The target is a CoA-binding protein from Bdellovibrio bacteriovorus.

Target sequence: MKEKVAILGASKNPERYSYLALKMLQEYGHTVFPVNPGLNEIEGVPVTASLSDLQGIDTVTLYMNPKNLEPHVDKIIKLKPRRVIFNPGTESREIETALQNAGIETLEACTLVMLRTNQFEK

Starting binder sequence: DLEDFSEEEILRFKIEHPEMFEALMELYKLFLKRAKKNGGLDVDEVVEYFRRMLRYTMRRARR

The two are predicted to dock like this:
């Protein structure tokens, strides 16, 4: 099933994993909502300033360290995605527990690997 | 906490899940090529990122 995917920590820098994630998610047919308060667009894809401006998101995939992630936790809970993916370098037991207590599935995985191995849509 | 996997477990994973292993290796080669293009300064970071990808993928493949 095609998903609506928010990328928290999106970047226009082609050397960042979040940039490759945007491109690969689109390649696999997903609708991507990059989030970064400092950007208006990435490669023609509109960028939103905050998760608070989104609704109906199936997956939030994380590309920022836990310190920078902390201010966004309440916004993720209000958004109520089906799941949140903690990519390498973003893991926090405290944040995962908070999301799980709010009824949100959490997953420690690499979004790029999940896409390449057909595990993202399962 | 991620599991440590032995060389035997990794070889078994490659044999039992060749498509997943191939996908991991393709991504690893891509990340290495990009790191080498930047003068090799990021190679250690790419190796560590790959180790995490491998661990996550092998954990998900276990039943």
């Amino acid at each position: 099933m095609k998903e609506k995917v928010a990328i928290l920590g999106a970047s226009k820098n082609p050397e960042r994993y979040s940039y490759l994630a945007l491109k690969m998610l689109q390649e696999y047919g997903h609708t991507v909502f990059p989030v970064n308060p400092g950007l208006n667009e990435i490669e023609g894809v509109p960028v939103t300033a905050s998760l608070s401006d989104l609704q109906g998101i199936d997956t939030v995939t994380l590309y920022m360290n836990p310190k920078n992630l902390e201010p966004h936790v309440d916004k993720i809970i209000k958004l109520k995605p089906r799941r949140v993916i903690f990519n390498p370098g973003t893991e926090s037991r405290e944040i995962e527990t908070a999301l799980q207590n709010a009824g949100i599935e959490t997953l420690e995985a690499c979004t790029l690997v999940m896409l390449r191995t057909n595990q993202f849509e399962k | 906490d991620l599991e440590d996997f032995s060389e035997e477990e990794i070889l078994r994973f490659k044999i039992e899940h060749p498509e997943m292993f191939e996908a991991l290796m393709e991504l690893y080669k891509l990340f290495l090529k990009r790191a080498k293009k930047n003068g090799g300064l990021d190679v250690d970071e790419v190796v560590e990122y790959f180790r995490r990808m491998l661990r996550y993928t092998m954990r998900r493949a276990r039943r």

Every structure and binding outcome here is a computational prediction, and none has been measured.

## N38K and R52T

Would ordering N38K with R52T give us a better binder than we have now? Yes, a better one is predicted, and it becomes the parent sequence.

The binder's loop residue Asn38 hydrogen-bonds to the target's Glu15, whereas Lys38 finds no lasting partner. On helix 3, Thr52 gives up the arginine's salt bridge to target Glu91 but still rests against Pro88. Binder Leu41 also gains contact with target Tyr17. That packing may outweigh the lost polar interactions, though neither mutation can take the credit alone.

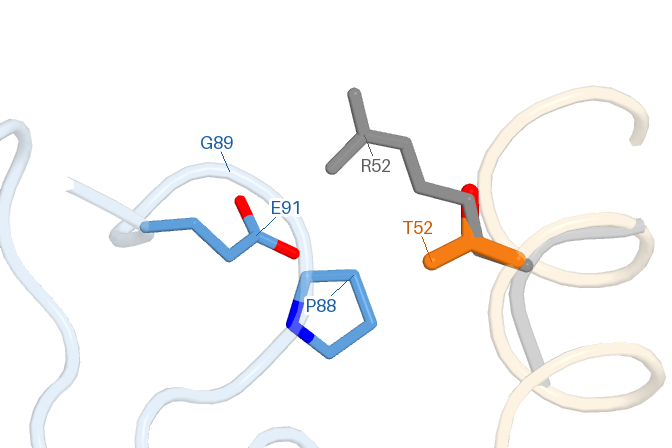
R52T beside target Pro88, Gly89 and Glu91, with the old side chain gray, the new one orange and target residues blue. Here and below, any dashes link polar atoms that lie close in one sampled model; the discussion ignores those that don't recur across predictions.

## Y49V and T52S

Should a variant with Y49V and T52S bind worse than the parent sequence? Yes, it is expected to bind worse.

On helix 3, Tyr49 lies against the target's Tyr17 and Pro88, and Thr52 also meets Pro88. Both replacements are smaller, which could leave this patch poorly covered, but the variant cannot be placed reliably enough to tell.

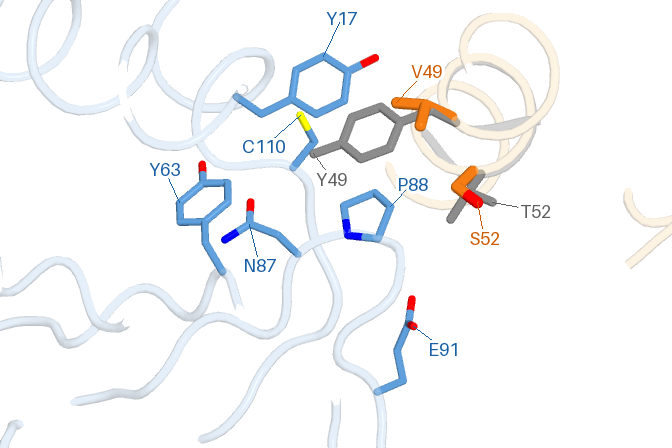
Y49V and T52S near target Tyr17, Tyr63, Asn87, Pro88, Glu91 and Cys110.

## L27E

Is predicted binding lower or higher after L27E? Much lower.

Leu27, on helix 2, nestles against the target's Leu112, Val113 and Arg116. Glutamate might seem a natural partner for that arginine, yet no convincing bound arrangement emerges. The likely cost is pressing a charge against two hydrophobic side chains.

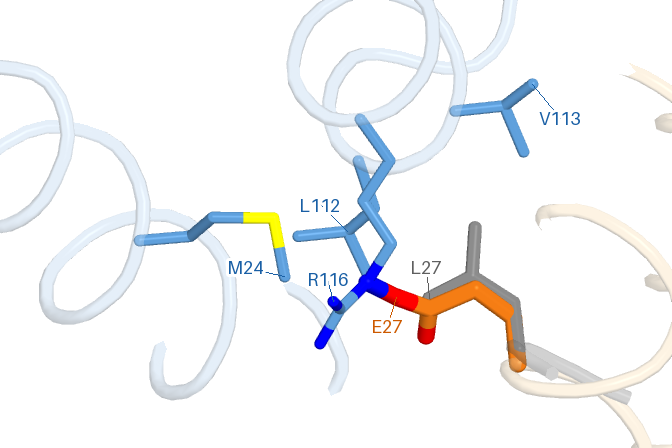
L27E among target Met24, Leu112, Val113 and Arg116.

## V46F and T52I

Would V46F together with T52I be an improvement worth ordering? No, the prediction is for a worse binder.

In the parent sequence, Val46 on helix 3 only grazes the target's Tyr17, while Thr52 sits on Pro88. Both mutations add hydrophobic bulk, perhaps more than fits. The variant's position on the target is uncertain, so contacts cannot settle the cause.

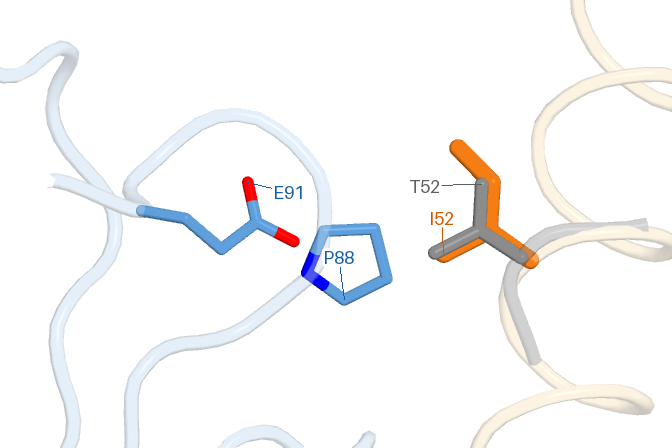
T52I beside target Pro88 and Glu91.

## M20Q

If we are choosing designs to keep, should we expect M20Q to weaken binding? No, it is predicted to bind about as well, and the parent sequence stays.

Met20, on helix 2, touches the target's Thr117 and Gln119. Glutamine is similar in length but polar, and keeps only Thr117. The contact with Gln119 therefore seems dispensable.

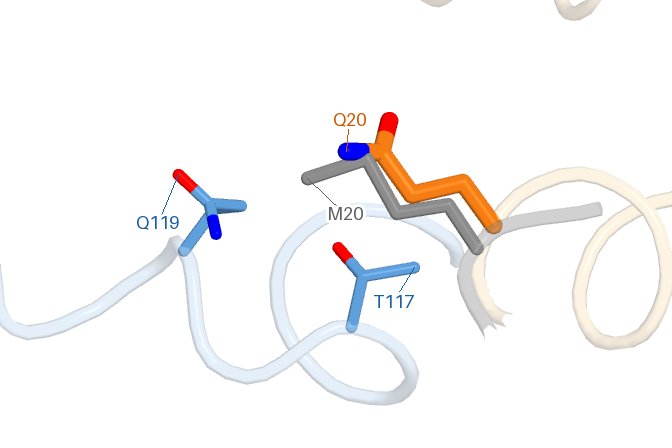
M20Q next to target Thr117 and Gln119.

## R34N

Does R34N lower or raise the computed binding? Neither; it is essentially unchanged, so we keep Arg34.

From helix 2, this arginine hydrogen-bonds to the backbone of the target's Pro14 and leans on its Glu15 and Leu20. The shorter asparagine retains only Glu15. Apparently the hydrogen bond brings little net benefit, as often happens where water can compete for the same groups.

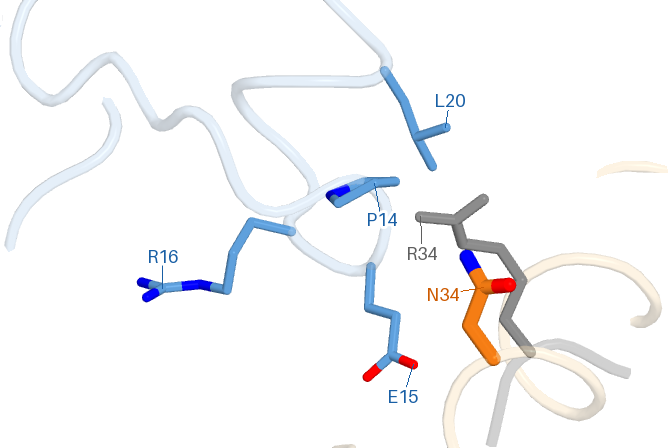
R34N near target Pro14, Glu15, Arg16 and Leu20.

## Y56M

Would we get a better binder by ordering Y56M? Yes, according to the prediction, and this variant is the new parent sequence.

Tyr56, on helix 3, hydrogen-bonds to the target's Glu91 and lies against Glu91, Glu108 and Ala109. Methionine loses the hydrogen bond, but touches all those residues and Pro88 as well. Its flexible chain probably follows this surface more closely than a rigid ring can.

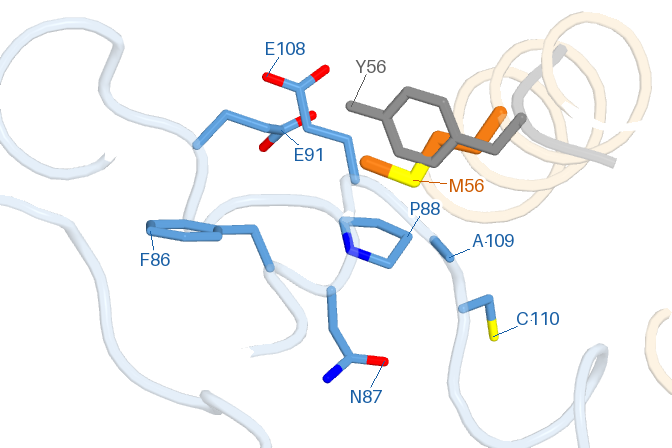
Y56M amid target Phe86, Asn87, Pro88, Glu91, Glu108, Ala109 and Cys110.

## R60K

Should the R60K variant bind worse than the parent sequence? Yes, it is modelled as the weaker of the two.

Near the end of helix 3, Arg60 brushes the target's Leu107, Glu108, Ala109, Met114 and Gln119. Lysine keeps the charge but skims only Leu107 and Gln119. Arginine's broad, flat tip may matter here, although such faint contacts make a tentative explanation.

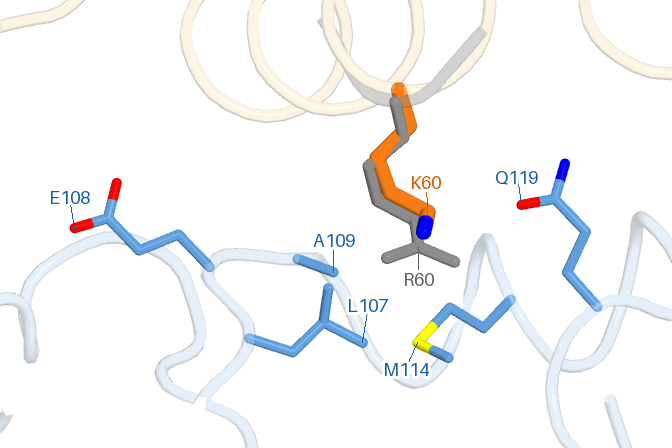
R60K near target Leu107, Glu108, Ala109, Met114 and Gln119.

## F31I and T57S

Where does binding go after F31I and T57S, down or up? Far down, in the prediction.

Phe31, on helix 2, spans the target's Tyr17, Leu20 and Leu112, while isoleucine reaches only Tyr17. On helix 3, serine lacks the methyl group of Thr57 and all but loses target Val113. Binder Met20 also parts from target Gln119. Both mutations thin the hydrophobic packing, and we cannot divide the blame.

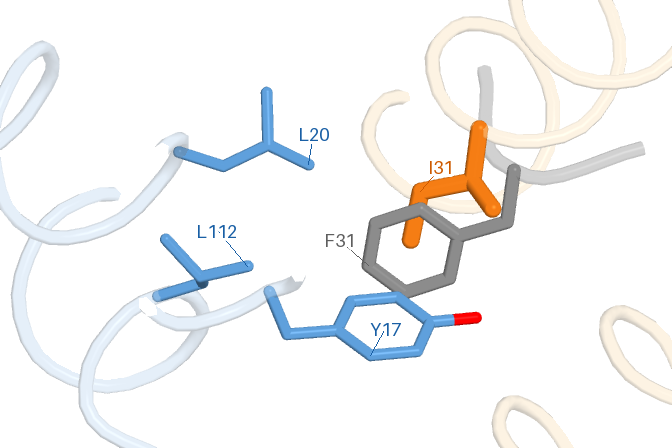
F31I facing target Tyr17, Leu20 and Leu112.

## M56V

Would ordering M56V leave us with a better binder? No, a far worse one is expected.

Of the methionine's target partners, Pro88, Glu91, Glu108 and Ala109, valine keeps only Ala109. Elsewhere, binder Leu41 loses target Tyr17, and binder Met53 loses target Val113. Being hydrophobic is evidently not enough: a short side chain seems unable to cover this site, and the wider interface loosens.

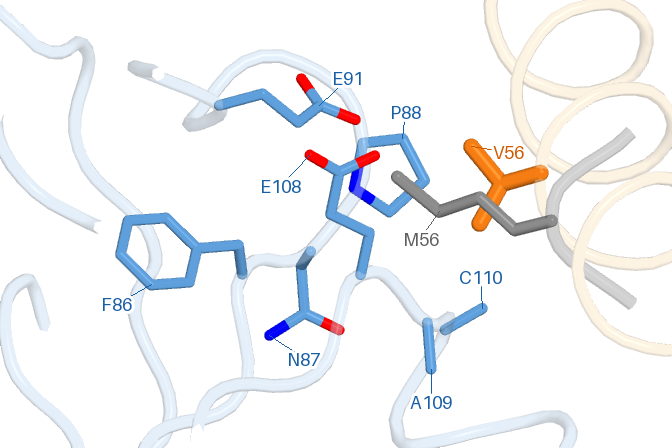
M56V within reach of target Phe86, Asn87, Pro88, Glu91, Glu108, Ala109 and Cys110.

## L27I and Y49L

As we sort our designs, should the one with L27I and Y49L fall below the parent sequence? Yes, its predicted binding is much worse.

Ile27 keeps the leucine's target partners, Leu112, Val113 and Arg116. Leu49 holds Pro88 but loses Tyr17, and binder Thr57 comes away from target Val113. Binder Lys37 gains contact with target Glu15, and Arg60 a hydrogen bond to target Gln119, without making up the difference. The missing ring at 49 is a plausible cause, but isoleucine's different shape could contribute too.

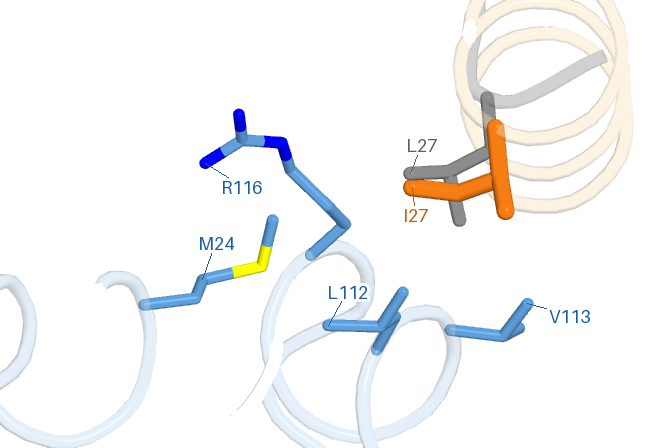
L27I against target Met24, Leu112, Val113 and Arg116.

## M20I and R60K

Is binding lower or higher when M20I accompanies R60K? It is computed to be lower.

Ile20 keeps the target's Thr117 and loses Gln119, while Lys60 now settles against target Met114. Since R60K is already unfavorable alone, it could account for the result, and we learn little about isoleucine at 20.

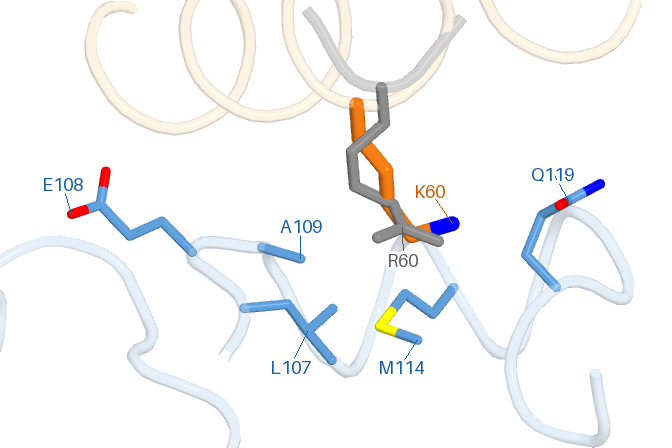
R60K shown with target Leu107, Glu108, Ala109, Met114 and Gln119.

## M56I

Is M56I the one to order for a better binder? No, it is predicted to be far worse.

Isoleucine reaches the target's Pro88 and Ala109 but misses Glu91 and Glu108. The binder's Met20, Leu41 and Met53 also lose Gln119, Tyr17 and Val113 on the target, respectively. Like valine, isoleucine branches close to the backbone and falls short of methionine or tyrosine, which suggests that reach and shape govern this position.

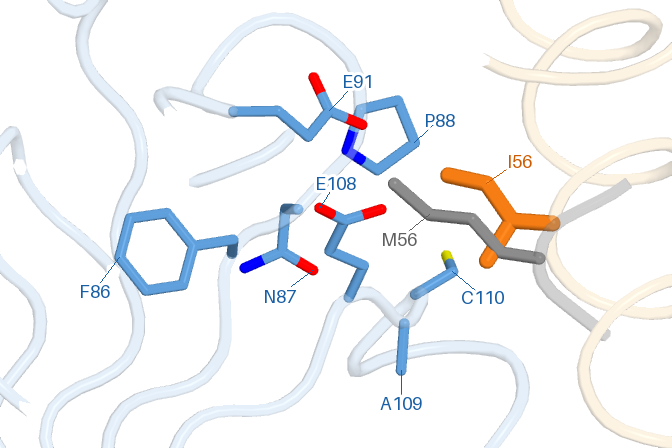
M56I surrounded by target Phe86, Asn87, Pro88, Glu91, Glu108, Ala109 and Cys110.

## M20N and Y49M

Should we expect worse binding from a variant with M20N and Y49M? Yes, the prediction is far below the parent sequence.

Asparagine shortens the side chain that meets target Thr117 and Gln119, and methionine replaces the ring lying against target Tyr17 and Pro88. With no trustworthy model of the complex, the new contacts are unknown. Each replacement of Tyr49 has fared badly, though always alongside another mutation.

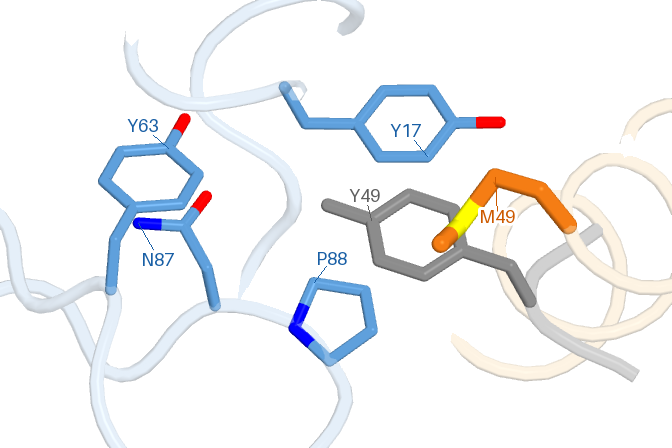
Y49M near target Tyr17, Tyr63, Asn87 and Pro88.

## R34M

Is predicted binding lower or higher with R34M? Higher, and we carry this variant forward as the parent sequence.

Methionine gives up the arginine's hydrogen bond to the backbone of target Pro14 and lies along the target's Glu15 and Leu20. Binder Lys37 also comes to rest on Glu15. Asparagine, which missed Leu20, brought no gain, so the advantage may come from reaching that leucine with a long, uncharged side chain.

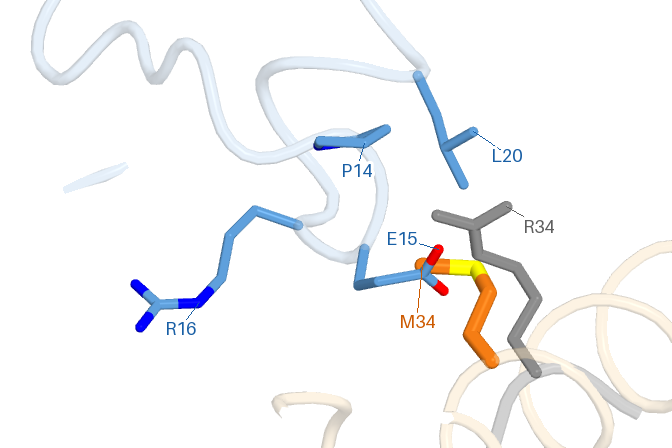
R34M alongside target Pro14, Glu15, Arg16 and Leu20.

## M20L and L24V

Would ordering M20L with L24V improve on what we have? Yes, a better binder is predicted, and both mutations are kept.

On helix 2, the binder's new Leu20 touches target Thr117 but no longer Gln119, and Val24 meets target Val113 just as leucine did. These contacts do not explain the gain, nor can we assign it to either mutation.

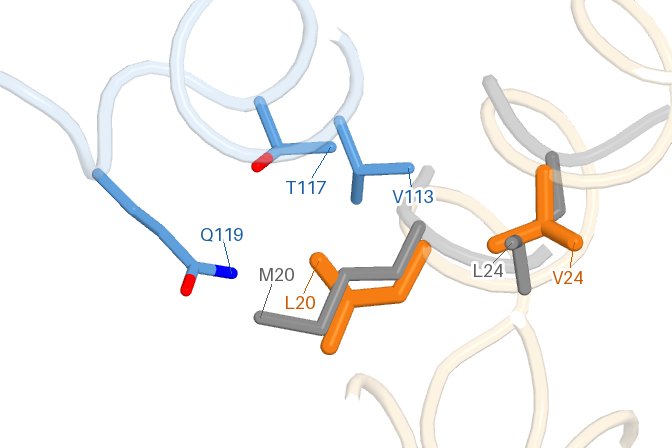
M20L and L24V opposite target Val113, Thr117 and Gln119.

## What the target asks of a binder

That last variant is the best overall, with a confidently modelled interface and far better predicted binding than the starting design. It carries M20L, L24V, R34M, N38K, R52T and Y56M.

Final binder sequence: DLEDFSEEEILRFKIEHPELFEAVMELYKLFLKMAKKKGGLDVDEVVEYFRTMLRMTMRRARR

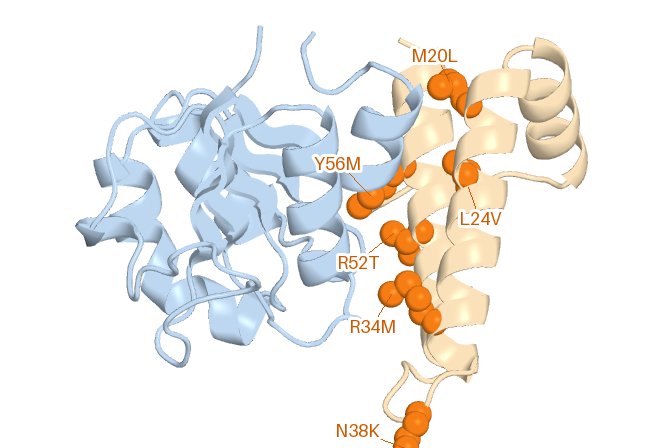
The final complex, with the target pale blue, the binder pale orange and the side chains that differ from the start as orange spheres.

The predictions favor well-fitted, largely nonpolar packing from two binder helices. On helix 2, that means leucine at 27 against the target's Leu112, Val113 and Arg116, and methionine at 34 along its Glu15 and Leu20. Phe31 appears worth keeping for its span across target Tyr17, Leu20 and Leu112, though it was never changed alone. Position 20 tolerates glutamine, and leucine there does well together with Val24.

On helix 3, the predictions favor long, flexible methionine at 56, covering target Pro88, Glu91, Glu108 and Ala109, and arginine over lysine at 60. Paired mutations give less direct support for Tyr49 and Thr52 at target Pro88, and for Thr57 at Val113. In the final model, binder Leu41 adds packing on target Arg16 and Tyr17, Met53 covers target Cys110 and Val113, and Arg59 forms a salt bridge with target Glu108.

The predictions argue against glutamate at 27, valine or isoleucine at 56, and probably the loss of the aromatic rings at 31 and 49. The original polar interactions at 34, 38, 52 and 56 all appear expendable, provided the packing holds.